Q: The target is a Micrococcaceae transcriptional regulator with an XRE-family HTH domain: MRLKSAETMRALMRQENLSIGALATDAKCSKGFISHLLAGRRTSCTAGLAARICQVLGVPLTVLFEMARPVDPDALTRLRKLNRLPHREPR

The starting nanobody, numbered sequentially, is: QVQLVESGGGLVQAGGSLRLSCAASGFTFPNPVFHWYRQAPGKEREWVAAIQAGRSGTHYADSVKGRFTISRDNAKNTVYLQMNSLKPEDTAVYYCNVTFIDEDGELEQYWGQGTQVTVSA

Structure prediction before any mutation:
């Protein structure tokens, strides 16, 4: 899952009066990981962690997260030709 | 077993009001989040509002802010959506949804059957 907007996540944390440390504790992850998400140094996480973060913040998953960005379709086409990948991205 | 039953839908003229109810029953883990979603014909299901138990906070989609109010009666285990200043664009089936994190850290969710809201011009 990829974080759509660190600004939105910060706004929700302010509304819920949650520190980075409190969110990390309740979502069962490291404080450093939350800090990296908010700083934009890391934009992706597991679906399980994304769900826990959203649950603690009181919003559905789609408010904060989207599916992680796959490789671009042209790159998939080239890689498929070289490595015989079983599937291409939809056009 | 968690069950959600919506009620309060109906036909109303634009500018009118309705209050939806979602009665929850069954076993739930601590700190559930209740949501309202809606789905208009030919459109994808869209999130409307959320209320978090145990920690304060309500959240709204931009399209309903200032017009809709989500609330909860913990004693009755019931969530409400007060819908004011209704517009034809609010016409949809409204669904109650609850989420919680189970013992294994997995997100569980349950849906109600939906209640129809129709707003005539």
């Amino acid at each position: 899952m990829r974080l759509k907007s660190a600004e939105t996540m910060r706004a929700l944390m302010r509304q819920e009066n949650l520190s980075i440390g409190a969110l990390a504790t309740d979502a069962k992850c490291s404080k450093g990981f939350i800090s990296h998400l908010l700083a934009g140094r890391r934009t992706s996480c597991t679906a399980g962690l994304a769900a826990r973060i959203c649950q603690v913040l009181g919003v559905p998953l789609t408010v904060l997260f989207e599916m992680a960005r796959p490789v671009d379709p042209d790159a998939l086409t080239r890689l498929r030709k070289l490595n015989r990948l079983p599937h291409r991205e939809p056009r | 077993q968690v069950q959600l039953v919506e009620s309060g839908g109906g036909l109303v003229q634009a500018g009118g009001s309705l209050r939806l109810s979602c009665a929850a029953s069954g076993f739930t883990f601590p700190n559930p989040v209740f949501h309202w979603y809606r789905q208009a014909p030919g459109k994808e299901r869209e999130w409307v509002a959320a209320i978090q138990a145990g920690r304060s906070g309500t959240h709204y989609a931009d399209s309903v802010k200032g017009r809709f109010t989500i609330s909860r009666d913990n004693a009755k285990n019931t969530v409400y959506l007060q819908m004011n200043s209704l517009k034809p664009e609010d016409t949809a089936v409204y669904y109650c949804n609850v989420t919680f994190i189970d013992e294994d850290g997995e997100l569980e969710q349950y849906w109600g059957q939906g209640t129809q809201v129709t707003v005539s011009a």

A: Every structure and outcome here is a computed prediction, not a laboratory measurement.

Q: Take p.Asn31His with p.Ala50Pro in the nanobody. CDR1's Asn31 makes a backbone hydrogen bond to target Gln55, and CDR2's Ala50 grazes target Gly58. What happens?

A: The mutant is predicted to bind far more weakly, with no reliable placement on the target. Proline may distort the strand at 50, but either mutation could be responsible.

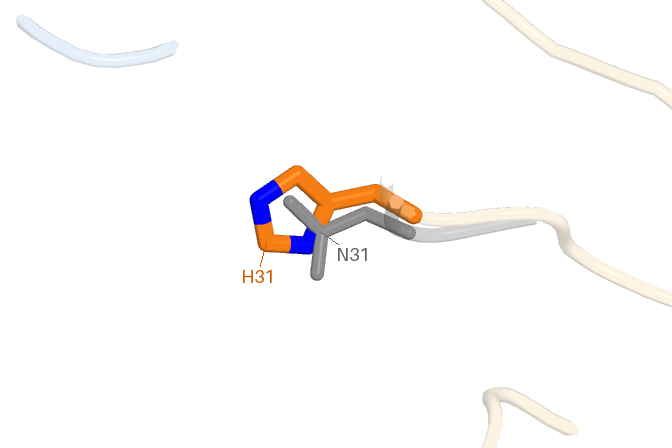
The p.Asn31His site, with no target residue close enough to draw; close-ups show old side chains gray, new ones orange and target residues blue. Dashes in these pictures mark polar contacts in a single prediction; the text counts only contacts that most of the models share.

Q: What about p.Gln52Phe? This CDR2 glutamine hydrogen-bonds to the backbone of target Val56 and rests against Gly58.

A: Predicted affinity decreases sharply, and no dependable complex emerges. Phenylalanine cannot make that hydrogen bond, and its ring probably crowds the target's backbone.

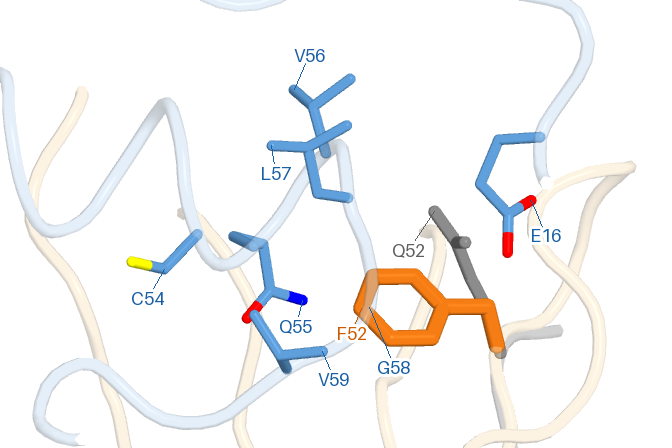
Here p.Gln52Phe appears with target Glu16, Val56 and Gly58.

Q: In CDR3, Gly105 only brushes target Arg52. How does p.Gly105Met fare?

A: It is predicted to bind more tightly and becomes the working design. Methionine lies against target Lys28 and Arg52, probably covering the greasy stems of these charged side chains. The nanobody's framework Arg45 also gains a hydrogen bond to the backbone of target Arg84.

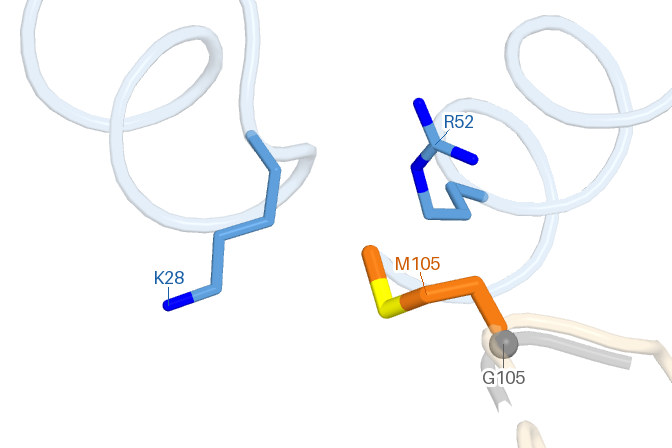
The view shows p.Gly105Met beside target Lys28 and Arg52.

Q: Suppose we add p.Pro32Ala and p.Ile101Leu. CDR1's Pro32 skims target Gln55, while CDR3's Ile101 presses against target Arg52 and Gln55.

A: Predicted affinity increases, so both join the working design. The new residues keep the same partners, while nanobody Arg45 and Trp111 lose contact with target Arg84. These contacts don't explain the gain, and neither mutation can be credited alone.

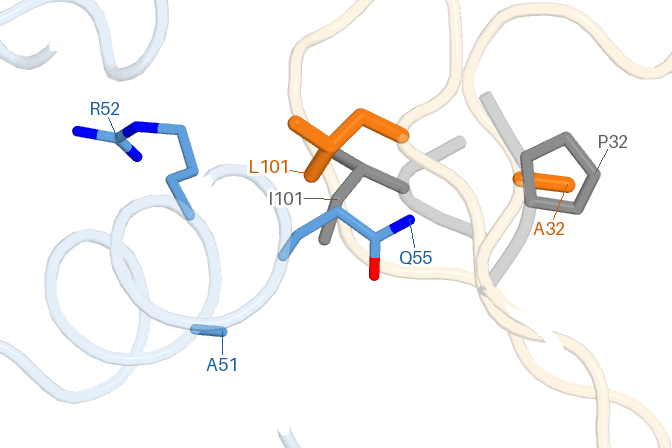
Both p.Pro32Ala and p.Ile101Leu are shown with target Ala51, Arg52 and Gln55.

Q: And p.Leu101Gln with p.Glu108Asp? Leu101 sits against target Arg52 and Gln55; Glu108, also in CDR3, has no lasting contact.

A: This pair is predicted to bind much worse. Gln101 only grazes target Asp26, Arg52 and Gln55, and Asp108 stays unengaged. Losing leucine's nonpolar packing is the likelier cause, though not an isolated one.

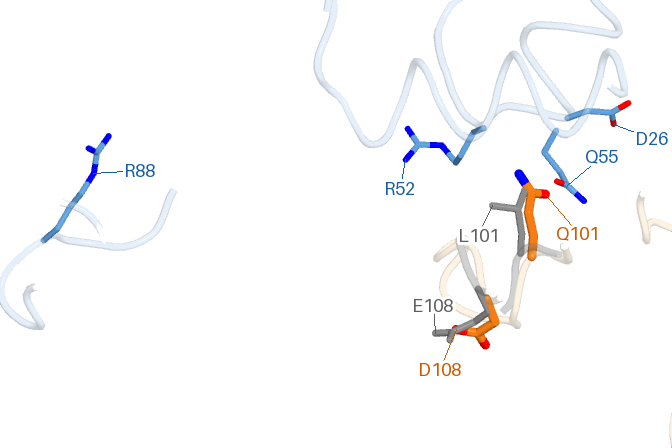
Target Asp26, Arg52, Gln55 and Arg88 accompany p.Leu101Gln and p.Glu108Asp.

Q: What does p.Gln52Phe do in this background? Gln52 now hydrogen-bonds to target Glu16 as well as the Val56 backbone, and still touches Gly58.

A: Again, predicted affinity decreases steeply, without a credible binding arrangement. The ring can replace neither polar interaction, which likely matters here.

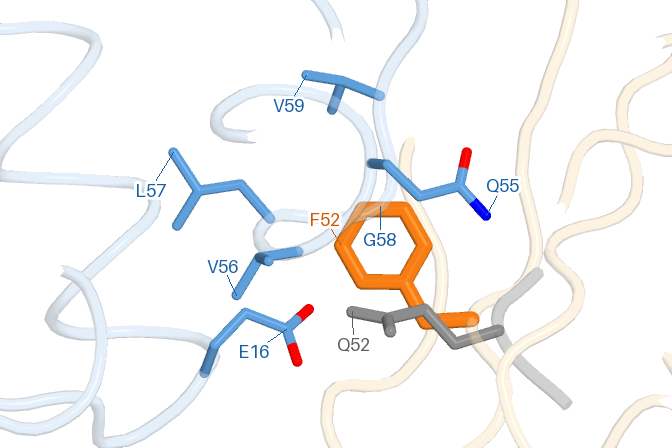
This close-up places p.Gln52Phe near target Glu16, Val56 and Gly58.

Q: CDR3's Glu106 makes no persistent contact with the target. What comes of p.Glu106Gly?

A: The mutant is predicted to bind more weakly. Gly106 makes no stable contact either, but the nanobody shifts, and its Met105 leaves target Lys28 and Arg52. Glycine may loosen the loop that holds the methionine in place.

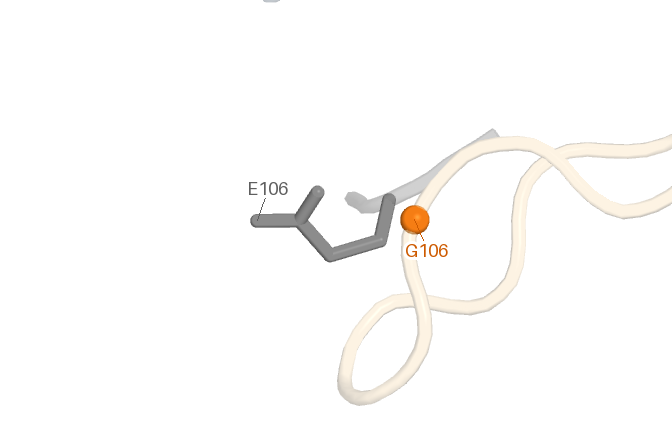
The p.Glu106Gly site has no target residue close enough to draw.

Q: Consider p.His35Trp with p.Arg55Tyr. CDR1's His35 leans on target Pro60; CDR2's Arg55 touches target Leu18 and forms a salt bridge with Asp26.

A: Together they are predicted to bind far worse, and no trustworthy complex forms. Tyrosine gives up the charge pairing and tryptophan may be too large beside the proline; either could suffice.

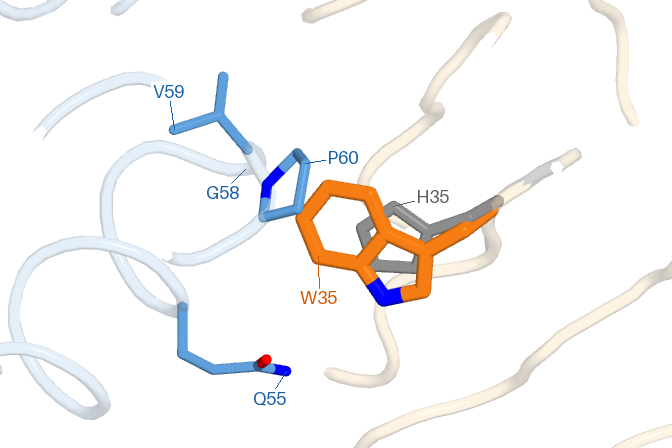
Here p.His35Trp is drawn with target Gly58, Val59 and Pro60.

Q: How about p.Val33Tyr with p.Leu101Glu? CDR1's Val33 nestles against target Gln55 and Gly58, and Leu101 against target Arg52 and Gln55.

A: There is a large decrease in predicted affinity, leaving the nanobody's position uncertain. Tyrosine may not fit the valine's space. Glutamate might seem suited to the target's arginine, but it sacrifices nonpolar packing, as glutamine did. Their effects cannot be separated.

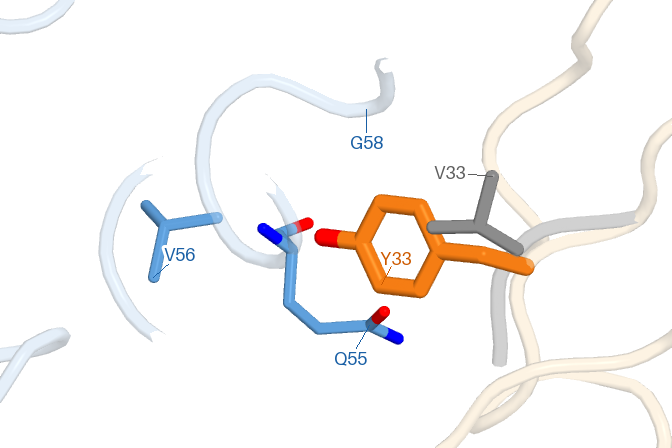
The view shows p.Val33Tyr near target Gln55, Val56 and Gly58.

Q: CDR3's Thr99 hydrogen-bonds to target Gln55 through both backbone and side chain. What follows from p.Thr99Ile?

A: It is predicted to bind much more weakly, with no convincing docked structure. Isoleucine keeps threonine's branching but adds bulk and lacks the hydroxyl, suggesting that Gln55 needs a small polar partner here.

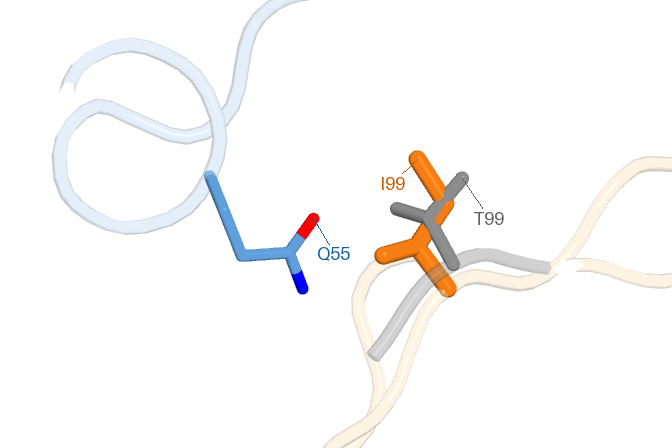
Target Gln55 is shown beside p.Thr99Ile.

Q: And p.His59Asn in CDR2? The histidine contacts target Leu12, Gln15, Gly58 and Val59, and hydrogen-bonds to Glu16 and the Leu57 backbone.

A: Predicted affinity is essentially unchanged, and the working design keeps histidine. Asparagine hydrogen-bonds to target Gln15 and the Gly58 backbone and still touches Val59, while nanobody Gln52 loses its bond to target Val56. The new polar contacts apparently offset the losses.

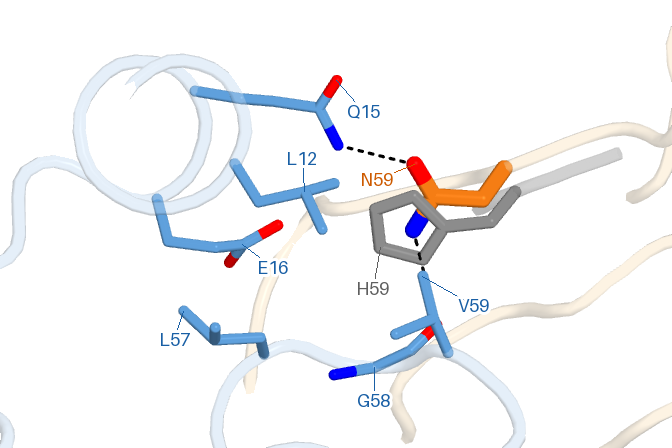
Around p.His59Asn are target Leu12, Gln15, Glu16, Leu57, Gly58 and Val59.

Q: CDR2's Gly57 lightly touches target Glu16. What is the effect of p.Gly57Tyr?

A: This one is predicted to bind worse. Tyrosine does settle against Glu16, but nanobody Arg55 loses target Leu18, and His59 no longer rests on target Gln15. The added bulk seems to displace its neighbors.

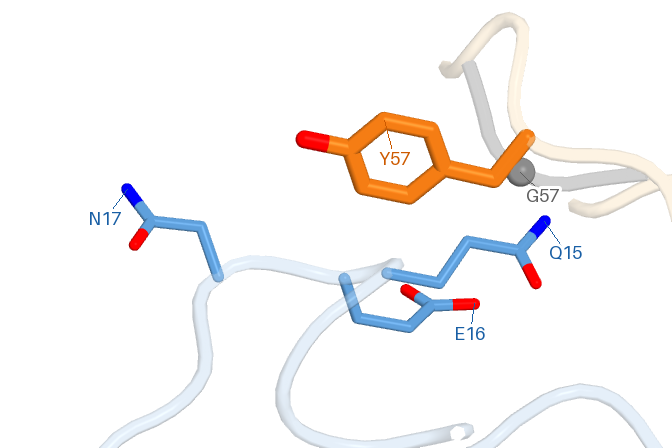
Here p.Gly57Tyr appears with target Gln15, Glu16 and Asn17.

Q: Take p.Ala50Val with p.Tyr110Arg. Ala50 just reaches target Gly58, and CDR3's Tyr110 has no regular partner on the target.

A: Predicted affinity decreases greatly, and the complex is poorly defined. Valine may be too big at 50, or the new positive charge may suit this arginine-rich target badly.

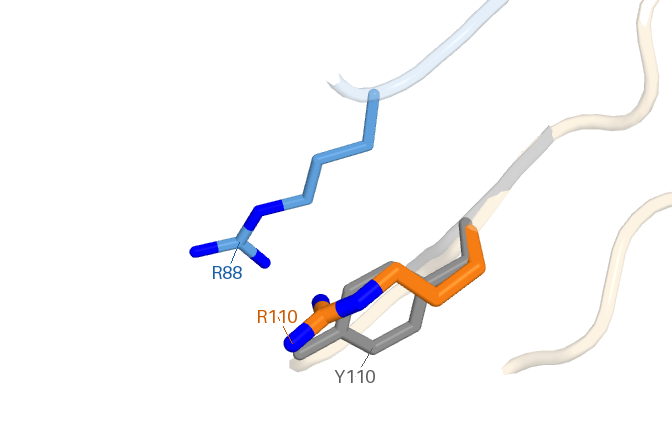
The close-up shows p.Tyr110Arg and target Arg88.

Q: What about p.Ser56Gly? This CDR2 serine has no sustained contact with the target.

A: The mutant is predicted to bind better and becomes the working design. Glycine makes no steady contact itself, but neighboring Arg55 gains a hydrogen bond to the backbone of target Val56. Glycine's backbone freedom may let the turn position that arginine better.

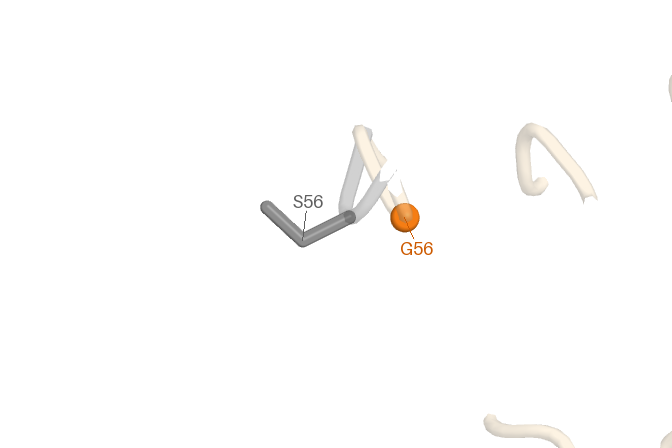
No target residue is close enough to draw beside p.Ser56Gly.

Q: With that turn altered, how does p.Gln52Phe fare? Gln52 lies against target Glu16 and Gly58, hydrogen-bonding to Glu16 and the Val56 backbone.

A: Once more it is predicted to bind far more weakly, with no reliable placement. The glycine evidently doesn't make up for the lost hydrogen bonds or added bulk.

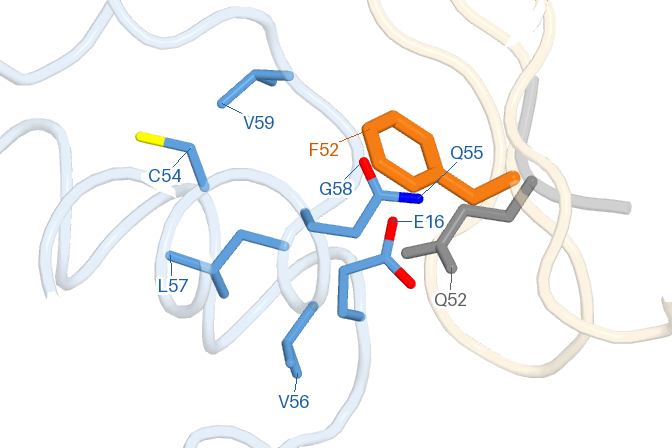
Target Glu16, Val56 and Gly58 are drawn around p.Gln52Phe.

Q: CDR3's Asp104 has no consistent contact with the target. What does p.Asp104Ser do?

A: Predicted affinity stays about level, and the working design retains aspartate. Serine is equally unengaged, so the charge here seems to matter little.

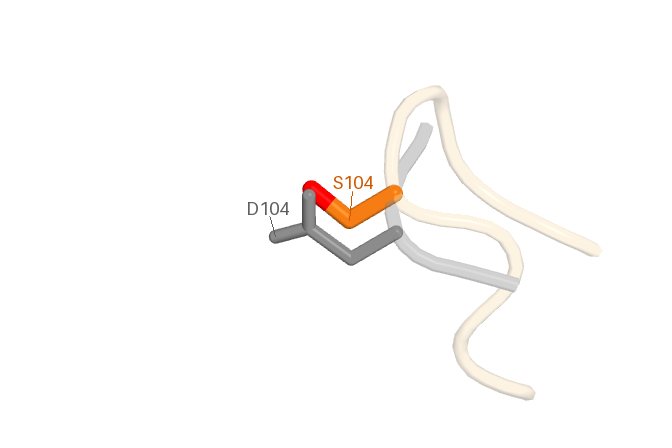
The p.Asp104Ser site is shown, with no target residue close enough to draw.

Q: And p.Ala50Glu with p.Phe100Tyr? Ala50 skims target Gly58, and CDR3's Phe100 brushes target Gln55.

A: They are predicted to bind much worse, yielding no dependable complex. Glutamate may force a charge into a tight space. Every replacement of Ala50 fares badly, though always alongside another mutation.

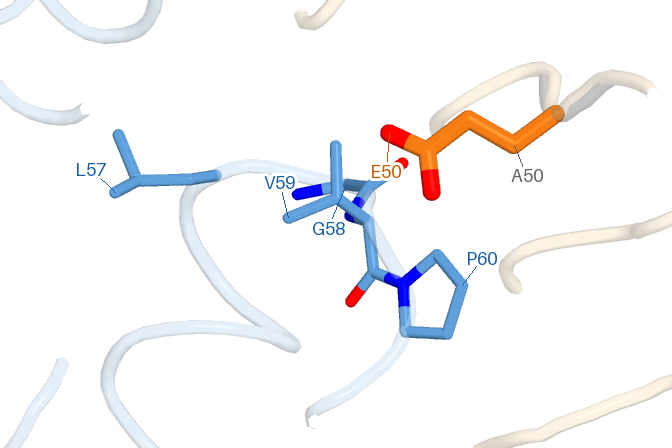
Here p.Ala50Glu is shown with target Leu57, Gly58, Val59 and Pro60.

Q: Which design is best overall?

A: The one carrying p.Pro32Ala, p.Ser56Gly, p.Ile101Leu and p.Gly105Met. It is predicted to bind far more tightly than the start, with moderate confidence in its interface: QVQLVESGGGLVQAGGSLRLSCAASGFTFPNAVFHWYRQAPGKEREWVAAIQAGRGGTHYADSVKGRFTISRDNAKNTVYLQMNSLKPEDTAVYYCNVTFLDEDMELEQYWGQGTQVTVSA

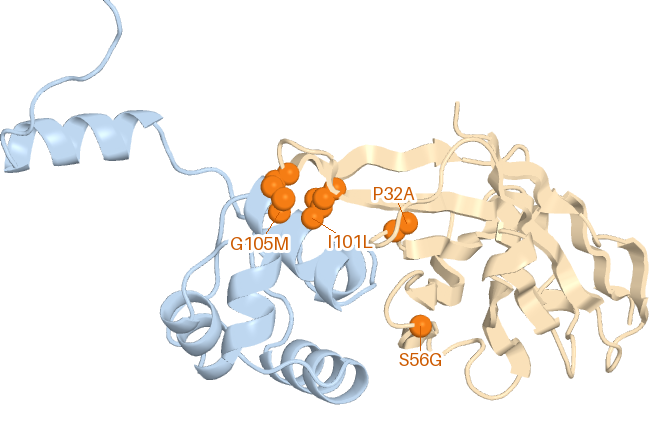
The whole final complex shows the target in pale blue, the nanobody in pale orange and its changed side chains as orange spheres.

Q: What does this target want from a binder?

A: The predictions favor polar partners for target Gln55, Glu16 and the Val56–Leu57 backbone. Nanobody Thr99 and the Asn31 backbone hold Gln55. Gln52, His59 and Arg55, whose salt bridge is now to Glu16, serve the rest, with asparagine tolerated at 59.

They also favor nonpolar side chains at nanobody 101 and 105, with leucine against target Arg52 and Gln55 and methionine against Lys28 and Arg52. Nanobody Val33 covers target Gly58, while His35 and Trp47 meet target Pro60. Glycine suits nanobody position 56.

In the nanobody, the predictions argue against phenylalanine at 52, isoleucine at 99, tyrosine at 57 and glycine at 106. Less certainly, since the evidence comes from paired mutations, they discourage larger residues at 33, 35 and 50 and polar ones at 101.